The target is the DUF7222 domain-containing protein from Ashivirus, a protein whose family name marks a domain of unknown function; the chain used here may be one domain of a longer protein.

Target sequence: MTDLYNALCDRFDDMDEIKDVAEYGCAAGVSGFIYSTELAEFFDKHEEEIEDELDALGYRFQDLVDTDEFYTMQEIKEKAVWVIVETFCHNKVDAAYDAA

The site combines helical and loop surfaces. Its helices supply a greasy group (F43, L54, F61, L64, M73 and I76) beside a strongly acidic patch (E47, E48, E51, D52 and D55). A loop from V65 to T72 runs alongside, with F70 and Y71 exposed.

The binder is an 80-residue minibinder. Its strand 3 places L31 and I33 on the target's F70, and its strand 4, residues 45 to 48, lines the loop. Its helix 1 presents L57, R58, L60 and E61 to the target's helices. R58 forms a salt bridge with E47, whereas E61 pairs with K77 but also lies near the like-charged D44 and E47.

Starting design: MVEIEIIYEDEEKIEYIVRVYDENGEADEFLVILRKDSDSYKEIEVKRIRGPAGLSLRSLEKILDFLKENPRPKPYVNLN

Predicted structure:
């Protein structure tokens, strides 16, 4: 497992919120982190792993943004991390189901 | 290699077309808006225009940071 995965496990350890993200695409604590001032530091710390995960998922810049909209770099990072976190939450729910 | 063309400037902003070329000569193309704040450049935004979408977020961030520090750059720069 990667440093990114361990960081996600440490930060997102509330199974009820993980399930909410997997089912509804949102949870208050998860949104609170992603749209916080901490996001840029998190992204920069794990930049290579985030880029590798996005590549593995088939997400590139064009897949993160709408073609008729302008974005700041912060907003692009928010979208990138949402993709990573949603994937993490789906995997955690799947792993929990399989273990039951 | 990065090509940077200023296409519009007024008292509030500079607008650029930025082209990032790959080894095959194909380019990702962006519209970039750098907004002026009295005596500094604080806000920069990007809109995707076209391209094969090979650009990493790391490379995009380097380009945007470069423009914030060098708002009137030479037309061709190497940011690798």
């Amino acid at each position: 497992m990667t440093d990114l995965y361990n960081a996600l496990c440490d930060r997102f350890d509330d199974m009820d919120e993980i399930k909410d993200v997997a089912e509804y695409g949102c949870a208050a604590g998860v949104s609170g982190f992603i749209y916080s001032t901490e996001l840029a530091e998190f992204f920069d710390k794990h930049e290579e792993e985030i880029e590798d995960e996005l590549d593995a998922l088939g997400y590139r810049f064009q897949d993160l943004v709408d073609t008729d909209e302008f974005y700041t770099m912060q907003e692009i990072k928010e979208k990138a991390v949402w993709v990573i976190v949603e994937t993490f939450c789906h995997n955690k729910v799947d792993a929990a189901y399989d273990a039951a | 290699m990065v090509e940077i063309e200023i296409i519009y400037e007024d008292e509030e902003k500079i607008e650029y077309i930025v082209r990032v070329y790959d080894e095959n000569g194909e380019a990702d193309e962006f519209l970039v808006i750098l907004r002026k704040d009295s005596d500094s450049y604080k806000e920069i935004e990007v809109k995707r225009i076209r391209g094969p979408a090979g650009l990493s977020l790391r490379s995009l961030e380097k380009i945007l940071d470069f423009l914030k520090e060098n708002p009137r750059p030479k037309p061709y720069v190497n940011l690798n």

Structures and outcomes alike are computed, not measured: the effect of each mutation is inferred from how a predictive model judges the interface. Each candidate is compared with the parent, the best design so far.

### Candidate 1: L57I/E61M

With L57I and E61M, both on helix 1, the modelled interface improves, and this candidate becomes the parent. I57 keeps F61 and L64 and adds L54 and R60, but gives up F43, E51 and I76. At 61, the salt bridge with K77 is exchanged for contacts with F43, M73 and I76. Removing a negative charge from beside D44 and E47 probably helps, though the two mutations are not separated.

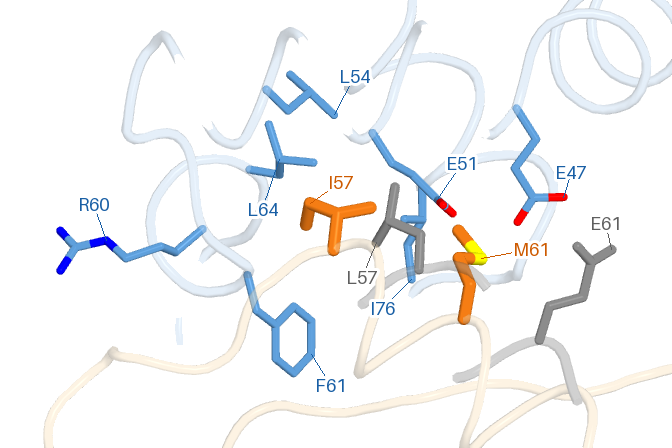
L57I and E61M on the binder, with the old side chains in gray, the new ones in orange and target residues E47, E51, L54, R60, F61, L64 and I76 in blue. In every panel, a dashed line is a polar contact in that particular model; the text follows the consensus of the predictions, so the two can differ.

### Candidate 2: K47M/R48K

K47M and R48K alter neighbouring residues on strand 4. The pair is more likely to bind than its parent, by the model, and both mutations are carried forward. M47 touches the same residues as the lysine did, D68, E69 and F70. K48 retains F61, Q62, V65 and the hydrogen bond to T67, losing only the one to Q62. The contacts hardly change, so they do not explain the gain.

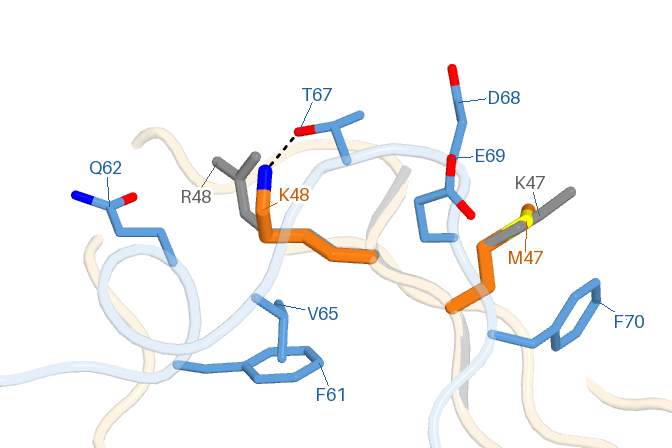
K47M and R48K on the binder beside target residues F61, Q62, V65, T67, D68, E69 and F70.

### Candidate 3: M47F/I49E/L60F/D65H

This candidate combines M47F and I49E on strand 4 with L60F and D65H on helix 1. Its predicted affinity is far lower, and the parent is retained. F47 and F60 reach the same target residues as their predecessors, and H65 even gains a hydrogen bond to E47. E49, however, loses the slight contact I49 had with T67 and D68, and K48 no longer bonds to T67. An acid placed near D68 may be unfavourable, but four changes together leave the cause open.

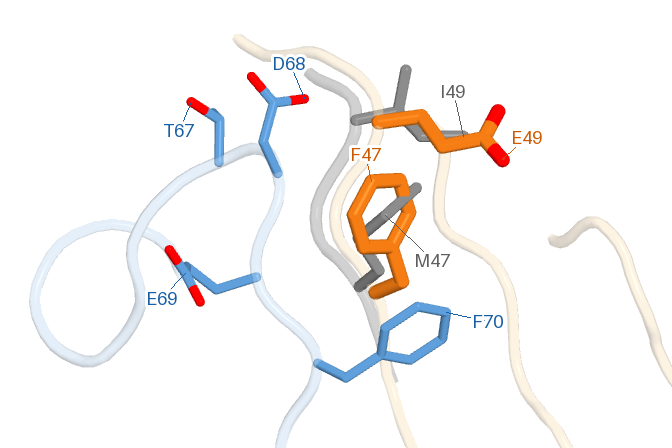
M47F and I49E on the binder, with target residues T67, D68, E69 and F70.

### Candidate 4: E43D/R58K

E43D lies in a loop and R58K on helix 1. Together they are expected to hurt binding badly, so neither is kept. In the parent, R58 forms salt bridges with E48, E51, D52 and D55; K58 keeps only its packing against E51. Position 43 has no steady contact before or after. The loss of charge pairing at 58 is therefore the likelier reason, although small contacts of V46 and K48 also disappear.

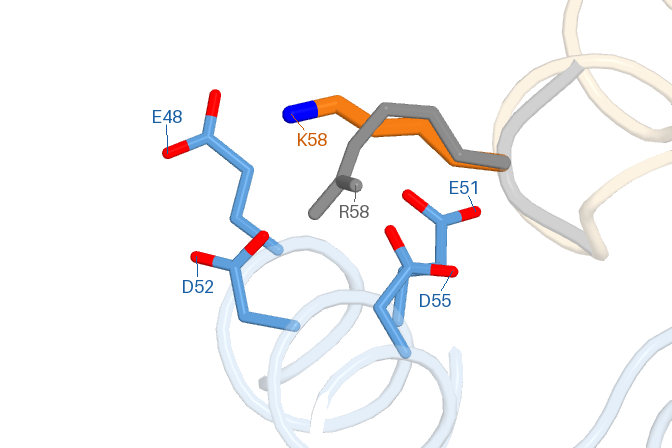
R58K on the binder facing the acidic target residues E48, E51, D52 and D55.

### Candidate 5: E45D/R58Y

Here E45D shortens an acid on strand 4, and R58Y puts an aromatic ring on helix 1. The modelled interaction becomes much weaker, and the parent stands. Y58 rests on E47 and E51 but forms none of the arginine's salt bridges, while D45 has only slight contact with F70, Y71 and T72. A neutral ring probably suits this acidic patch less well than a positive charge, though the share due to E45D is unknown.

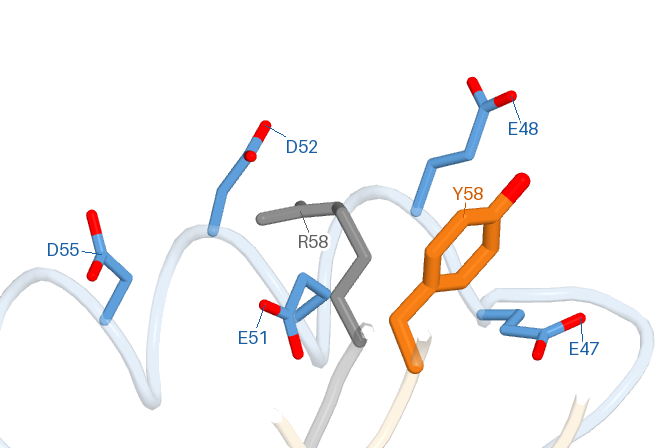
R58Y on the binder among target residues E47, E48, E51, D52 and D55.

### Candidate 6: L31A/R58V

L31A trims a strand 3 side chain, and R58V makes position 58 small and greasy. The modelled interface deteriorates sharply, leaving the parent unchanged. A31 still touches F70, with less surface to offer. V58 sits against E47 and E51 without any salt bridge. Loss of the positive charge is again a plausible reason, but L31A may contribute.

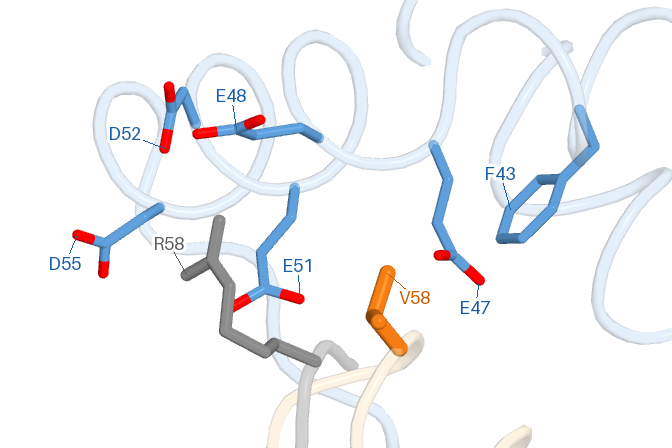
R58V on the binder with target residues F43, E47, E48, E51, D52 and D55.

### Candidate 7: F30P/I33W/L55M/R58K

F30P and I33W fall on strand 3, L55M in a loop and R58K on helix 1. By the model, this combination is much less likely to bind, and none of it is adopted. P30 loses F61, W33 loses F70, and M55 keeps its backbone hydrogen bond with F61 but not its side-chain packing. K58 preserves one salt bridge, to D52. Lost hydrophobic contact may well matter here, but no single mutation can be blamed.

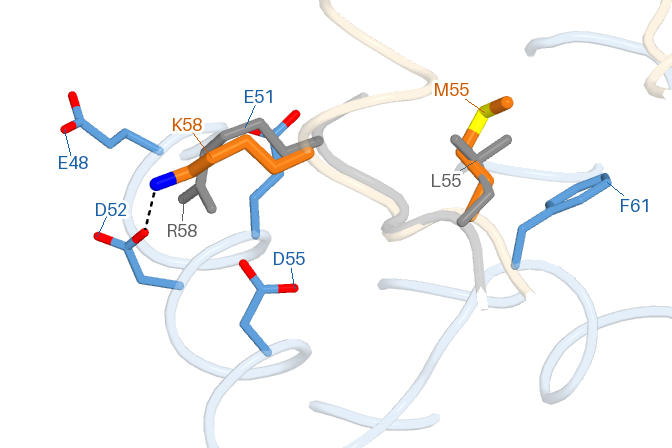
L55M and R58K on the binder, with target residues E48, E51, D52, D55 and F61.

### Candidate 8: E43Y/L55D

E43Y and L55D both change loop residues. Predicted affinity drops steeply, and the parent remains in place. Y43 gains contact with T72, while D55 keeps the backbone hydrogen bond with F61 and loses the packing that L55 provided. A charged side chain is probably a poor substitute for a greasy one against F61, although E43Y is not tested alone.

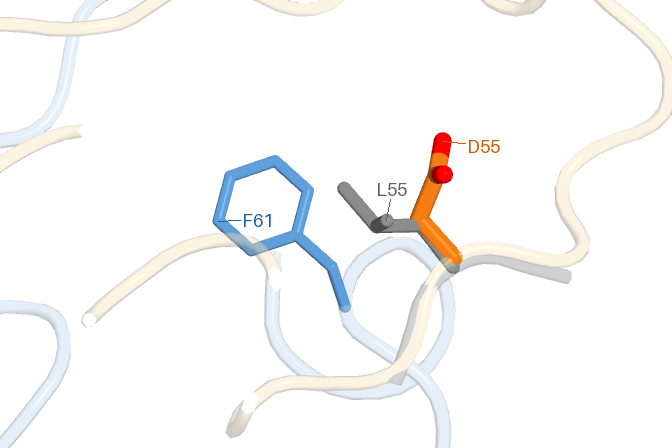
L55D on the binder next to target residue F61.

### Candidate 9: M47L/M61L

M47L and M61L each replace a methionine with leucine. The modelled interface is worse, though the fall is smaller than in the preceding candidates, and both methionines stay in the parent. L47 holds on to D68, E69 and F70. L61 keeps F43 but loses M73 and I76, perhaps because leucine is shorter. The I44 backbone hydrogen bonds with M73 vanish as well.

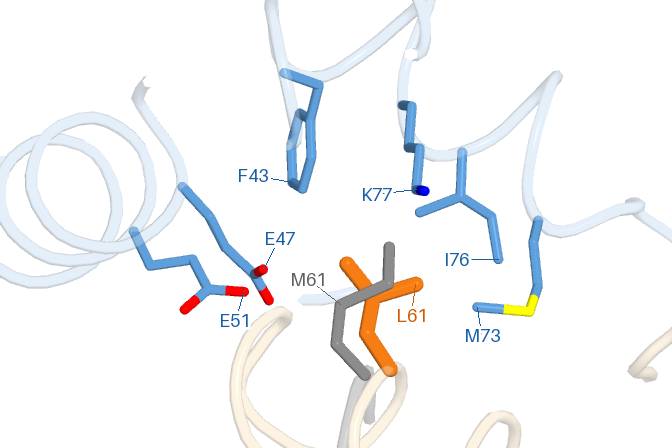
M61L on the binder with target residues F43, E47, E51, M73, I76 and K77.

### Candidate 10: G51Y/R58M

G51Y enlarges a loop residue, and R58M gives helix 1 a long, uncharged side chain. The model expects much weaker binding, so the parent carries on. Y51 gains packing on F61 and Q62, and M58 lies against E47 and E51, but every salt bridge from position 58 is gone. The added contacts evidently do not compensate in the model; the missing charge is a likely reason, with G51Y a possible contributor.

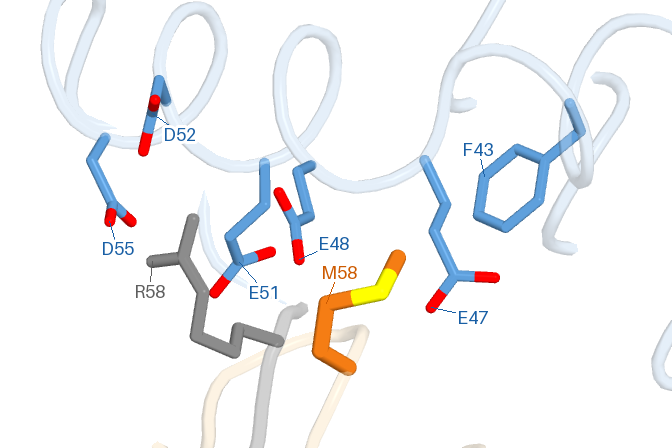
R58M on the binder amid target residues F43, E47, E48, E51, D52 and D55.

### Candidate 11: V46A/K48L/G51A/S56T

V46A and K48L sit on strand 4, with G51A and S56T in the loop that follows. The modelled interaction gets stronger, and all four mutations enter the parent. A46 gives up F61 and I76 but keeps its backbone hydrogen bond with Y71. L48 retains F61, Q62, V65 and T67 without the side-chain hydrogen bond to T67. A51 now packs on Q62 and T56 on R60. A greasy residue at 48 probably fits F61 and V65, but the four effects cannot be separated.

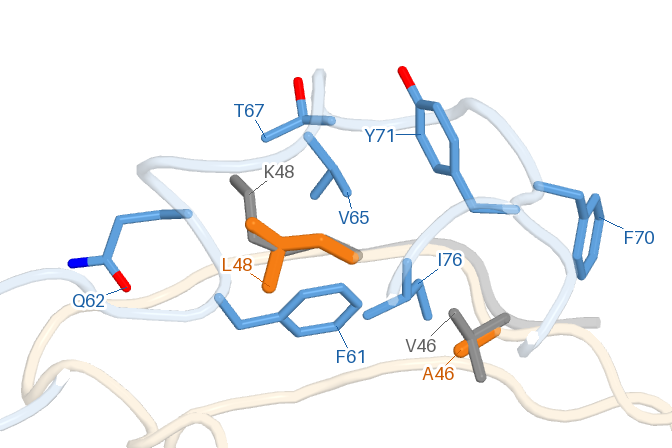
V46A and K48L on the binder, with target residues F61, Q62, V65, T67, F70, Y71 and I76.

### Candidate 12: A46M/A51L/I57F/R58N

This candidate carries A46M on strand 4, A51L in the loop, and I57F and R58N on helix 1. It is expected to bind far less well, and the parent is kept. M46, L51 and F57 all gain contacts, F57 reaching E51, I76 and A80. N58, by contrast, loses the salt bridges with E51 and D52. More contact does not bring a better prediction, and the loss of charge may be part of the reason.

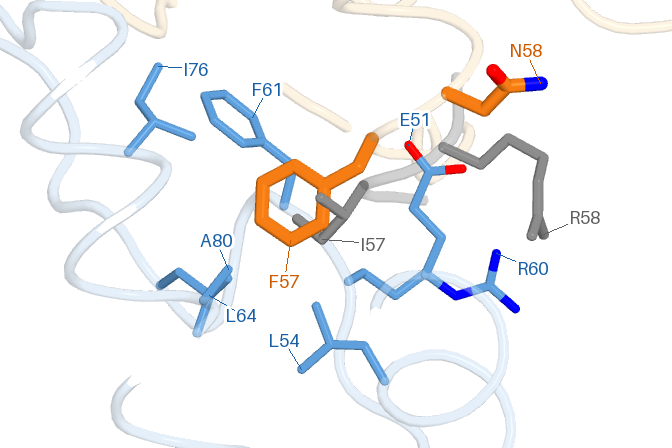
I57F and R58N on the binder, with target residues E51, L54, R60, F61, L64, I76 and A80.

### Candidate 13: E45D/M47N

E45D and M47N both lie on strand 4. Predicted affinity is essentially unchanged, so the parent stays. D45 keeps F70 and T72 but not Y71. N47 still packs on D68, E69 and F70, and its side chain adds hydrogen bonds to the backbone of D68 and E69. Those polar bonds may offset the loss of a greasy side chain.

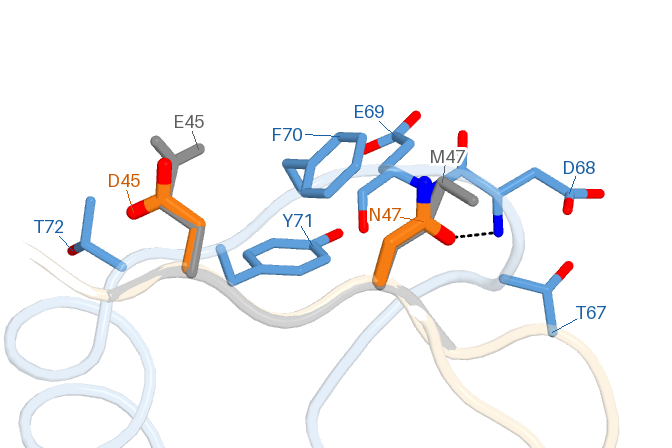
E45D and M47N on the binder along target residues T67, D68, E69, F70, Y71 and T72.

### Candidate 14: L48R/T56S/I57L/M61E

L48R, T56S, I57L and M61E return four positions to their starting residues. The modelled interface deteriorates heavily, and the parent is unaltered. R48 loses V65 and T67, and S56 loses R60. L57 regains F43 and I76 but gives up L54 and R60. E61 recovers its salt bridge with K77, yet again sits near D44 and E47, a like-charge clash that probably contributes.

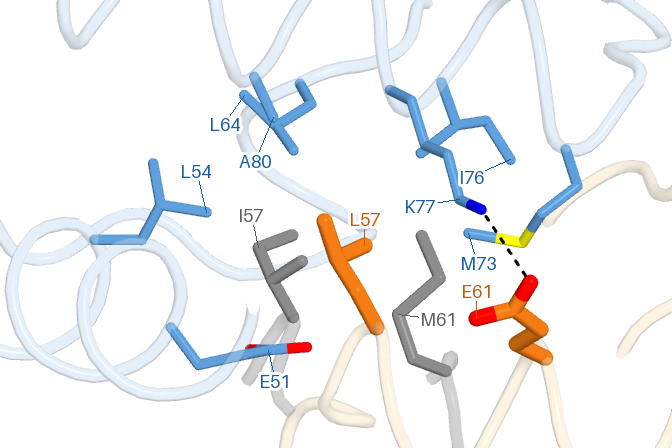
I57L and M61E on the binder, with target residues E51, L54, L64, M73, I76, K77 and A80.

### Candidate 15: L48I/L64S

L48I reshapes a greasy side chain on strand 4, and L64S makes a helix 1 residue small and polar. The model sees no real difference, and the parent is not replaced. I48 reproduces every contact of L48, as expected for side chains of equal size and similar character. S64 still touches M73, which suggests that this edge contact is not demanding.

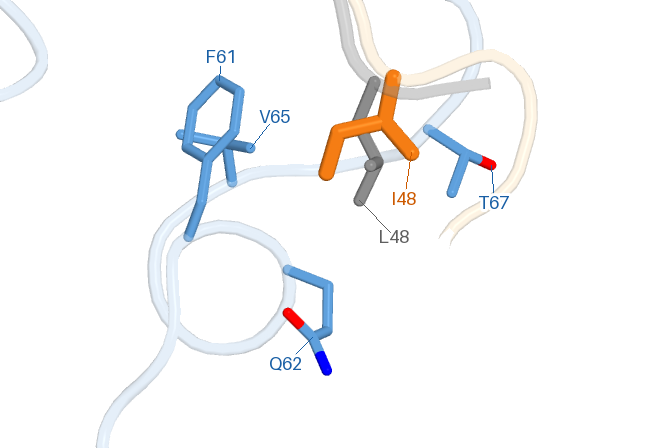
L48I on the binder against target residues F61, Q62, V65 and T67.

### Candidate 16: M47W/K68R

M47W places a large aromatic on strand 4, while K68R keeps the charge on helix 1. Binding is predicted to be much weaker, and the parent holds. W47 touches D68 and F70 but loses E69, and the neighbouring backbone hydrogen bond between L48 and D68 disappears. R68 gains contact with M73. The bulk of tryptophan may disturb the strand here, though K68R is not excluded.

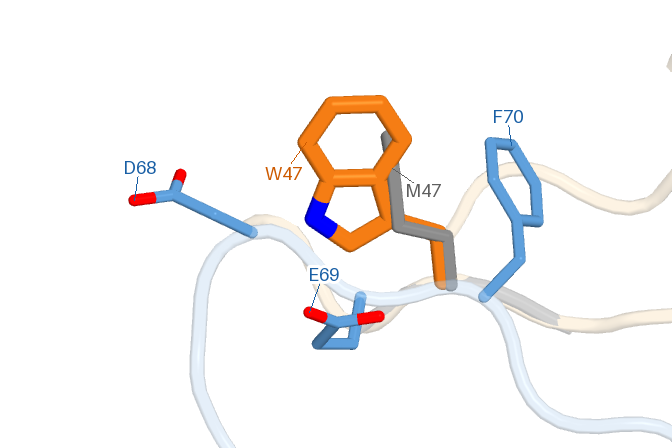
M47W on the binder beside target residues D68, E69 and F70.

### The final design

The best design overall is candidate 11. It differs from the start by V46A, K47M, R48L, G51A, S56T, L57I and E61M, and its modelled interface is far better than the starting one.

Final sequence: MVEIEIIYEDEEKIEYIVRVYDENGEADEFLVILRKDSDSYKEIEAMLIRAPAGLTIRSLMKILDFLKENPRPKPYVNLN

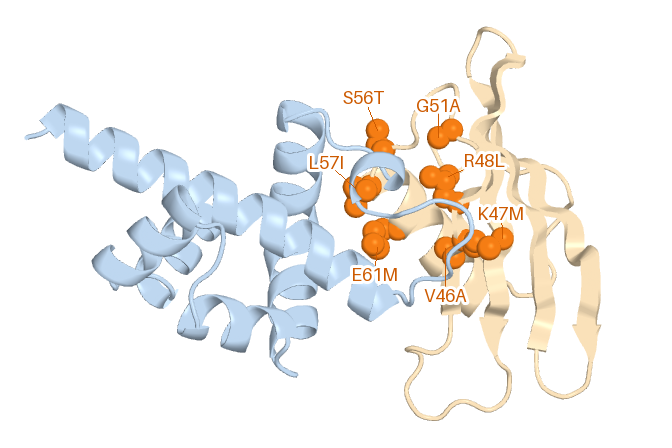
The whole final complex, with the target in pale blue, the binder in pale orange and the side chains that differ from the start as orange spheres.

### What this target wants from a binder

The predictions favour a greasy strand and helix with one well-placed positive charge. That charge is R58, facing the target's E48, E51 and D52. Lysine, tyrosine, valine, methionine and asparagine there all accompany large predicted losses, always alongside other mutations, so arginine is the safest choice rather than a proven need.

On the same helix, position 61 favours methionine near the target's F43, M73 and I76. Leucine appears in a weaker candidate, and glutamate brings its charge close to D44 and E47. Isoleucine is preferred at 57, although phenylalanine and leucine are tested only in combinations.

On strand 4, position 48 favours leucine or isoleucine against F61 and V65. Position 47 accepts methionine, and asparagine appears equally good beside E45D; tryptophan and phenylalanine occur only in much weaker candidates. Alanine serves at 46, where the backbone hydrogen bond with Y71 persists whatever the side chain.

L55 is best left greasy against F61, and L31 and I33 are best kept on F70, though their replacements are never tested alone. Above all, the predictions advise against acids near the target's acidic patch, and against counting added contacts as a gain in themselves.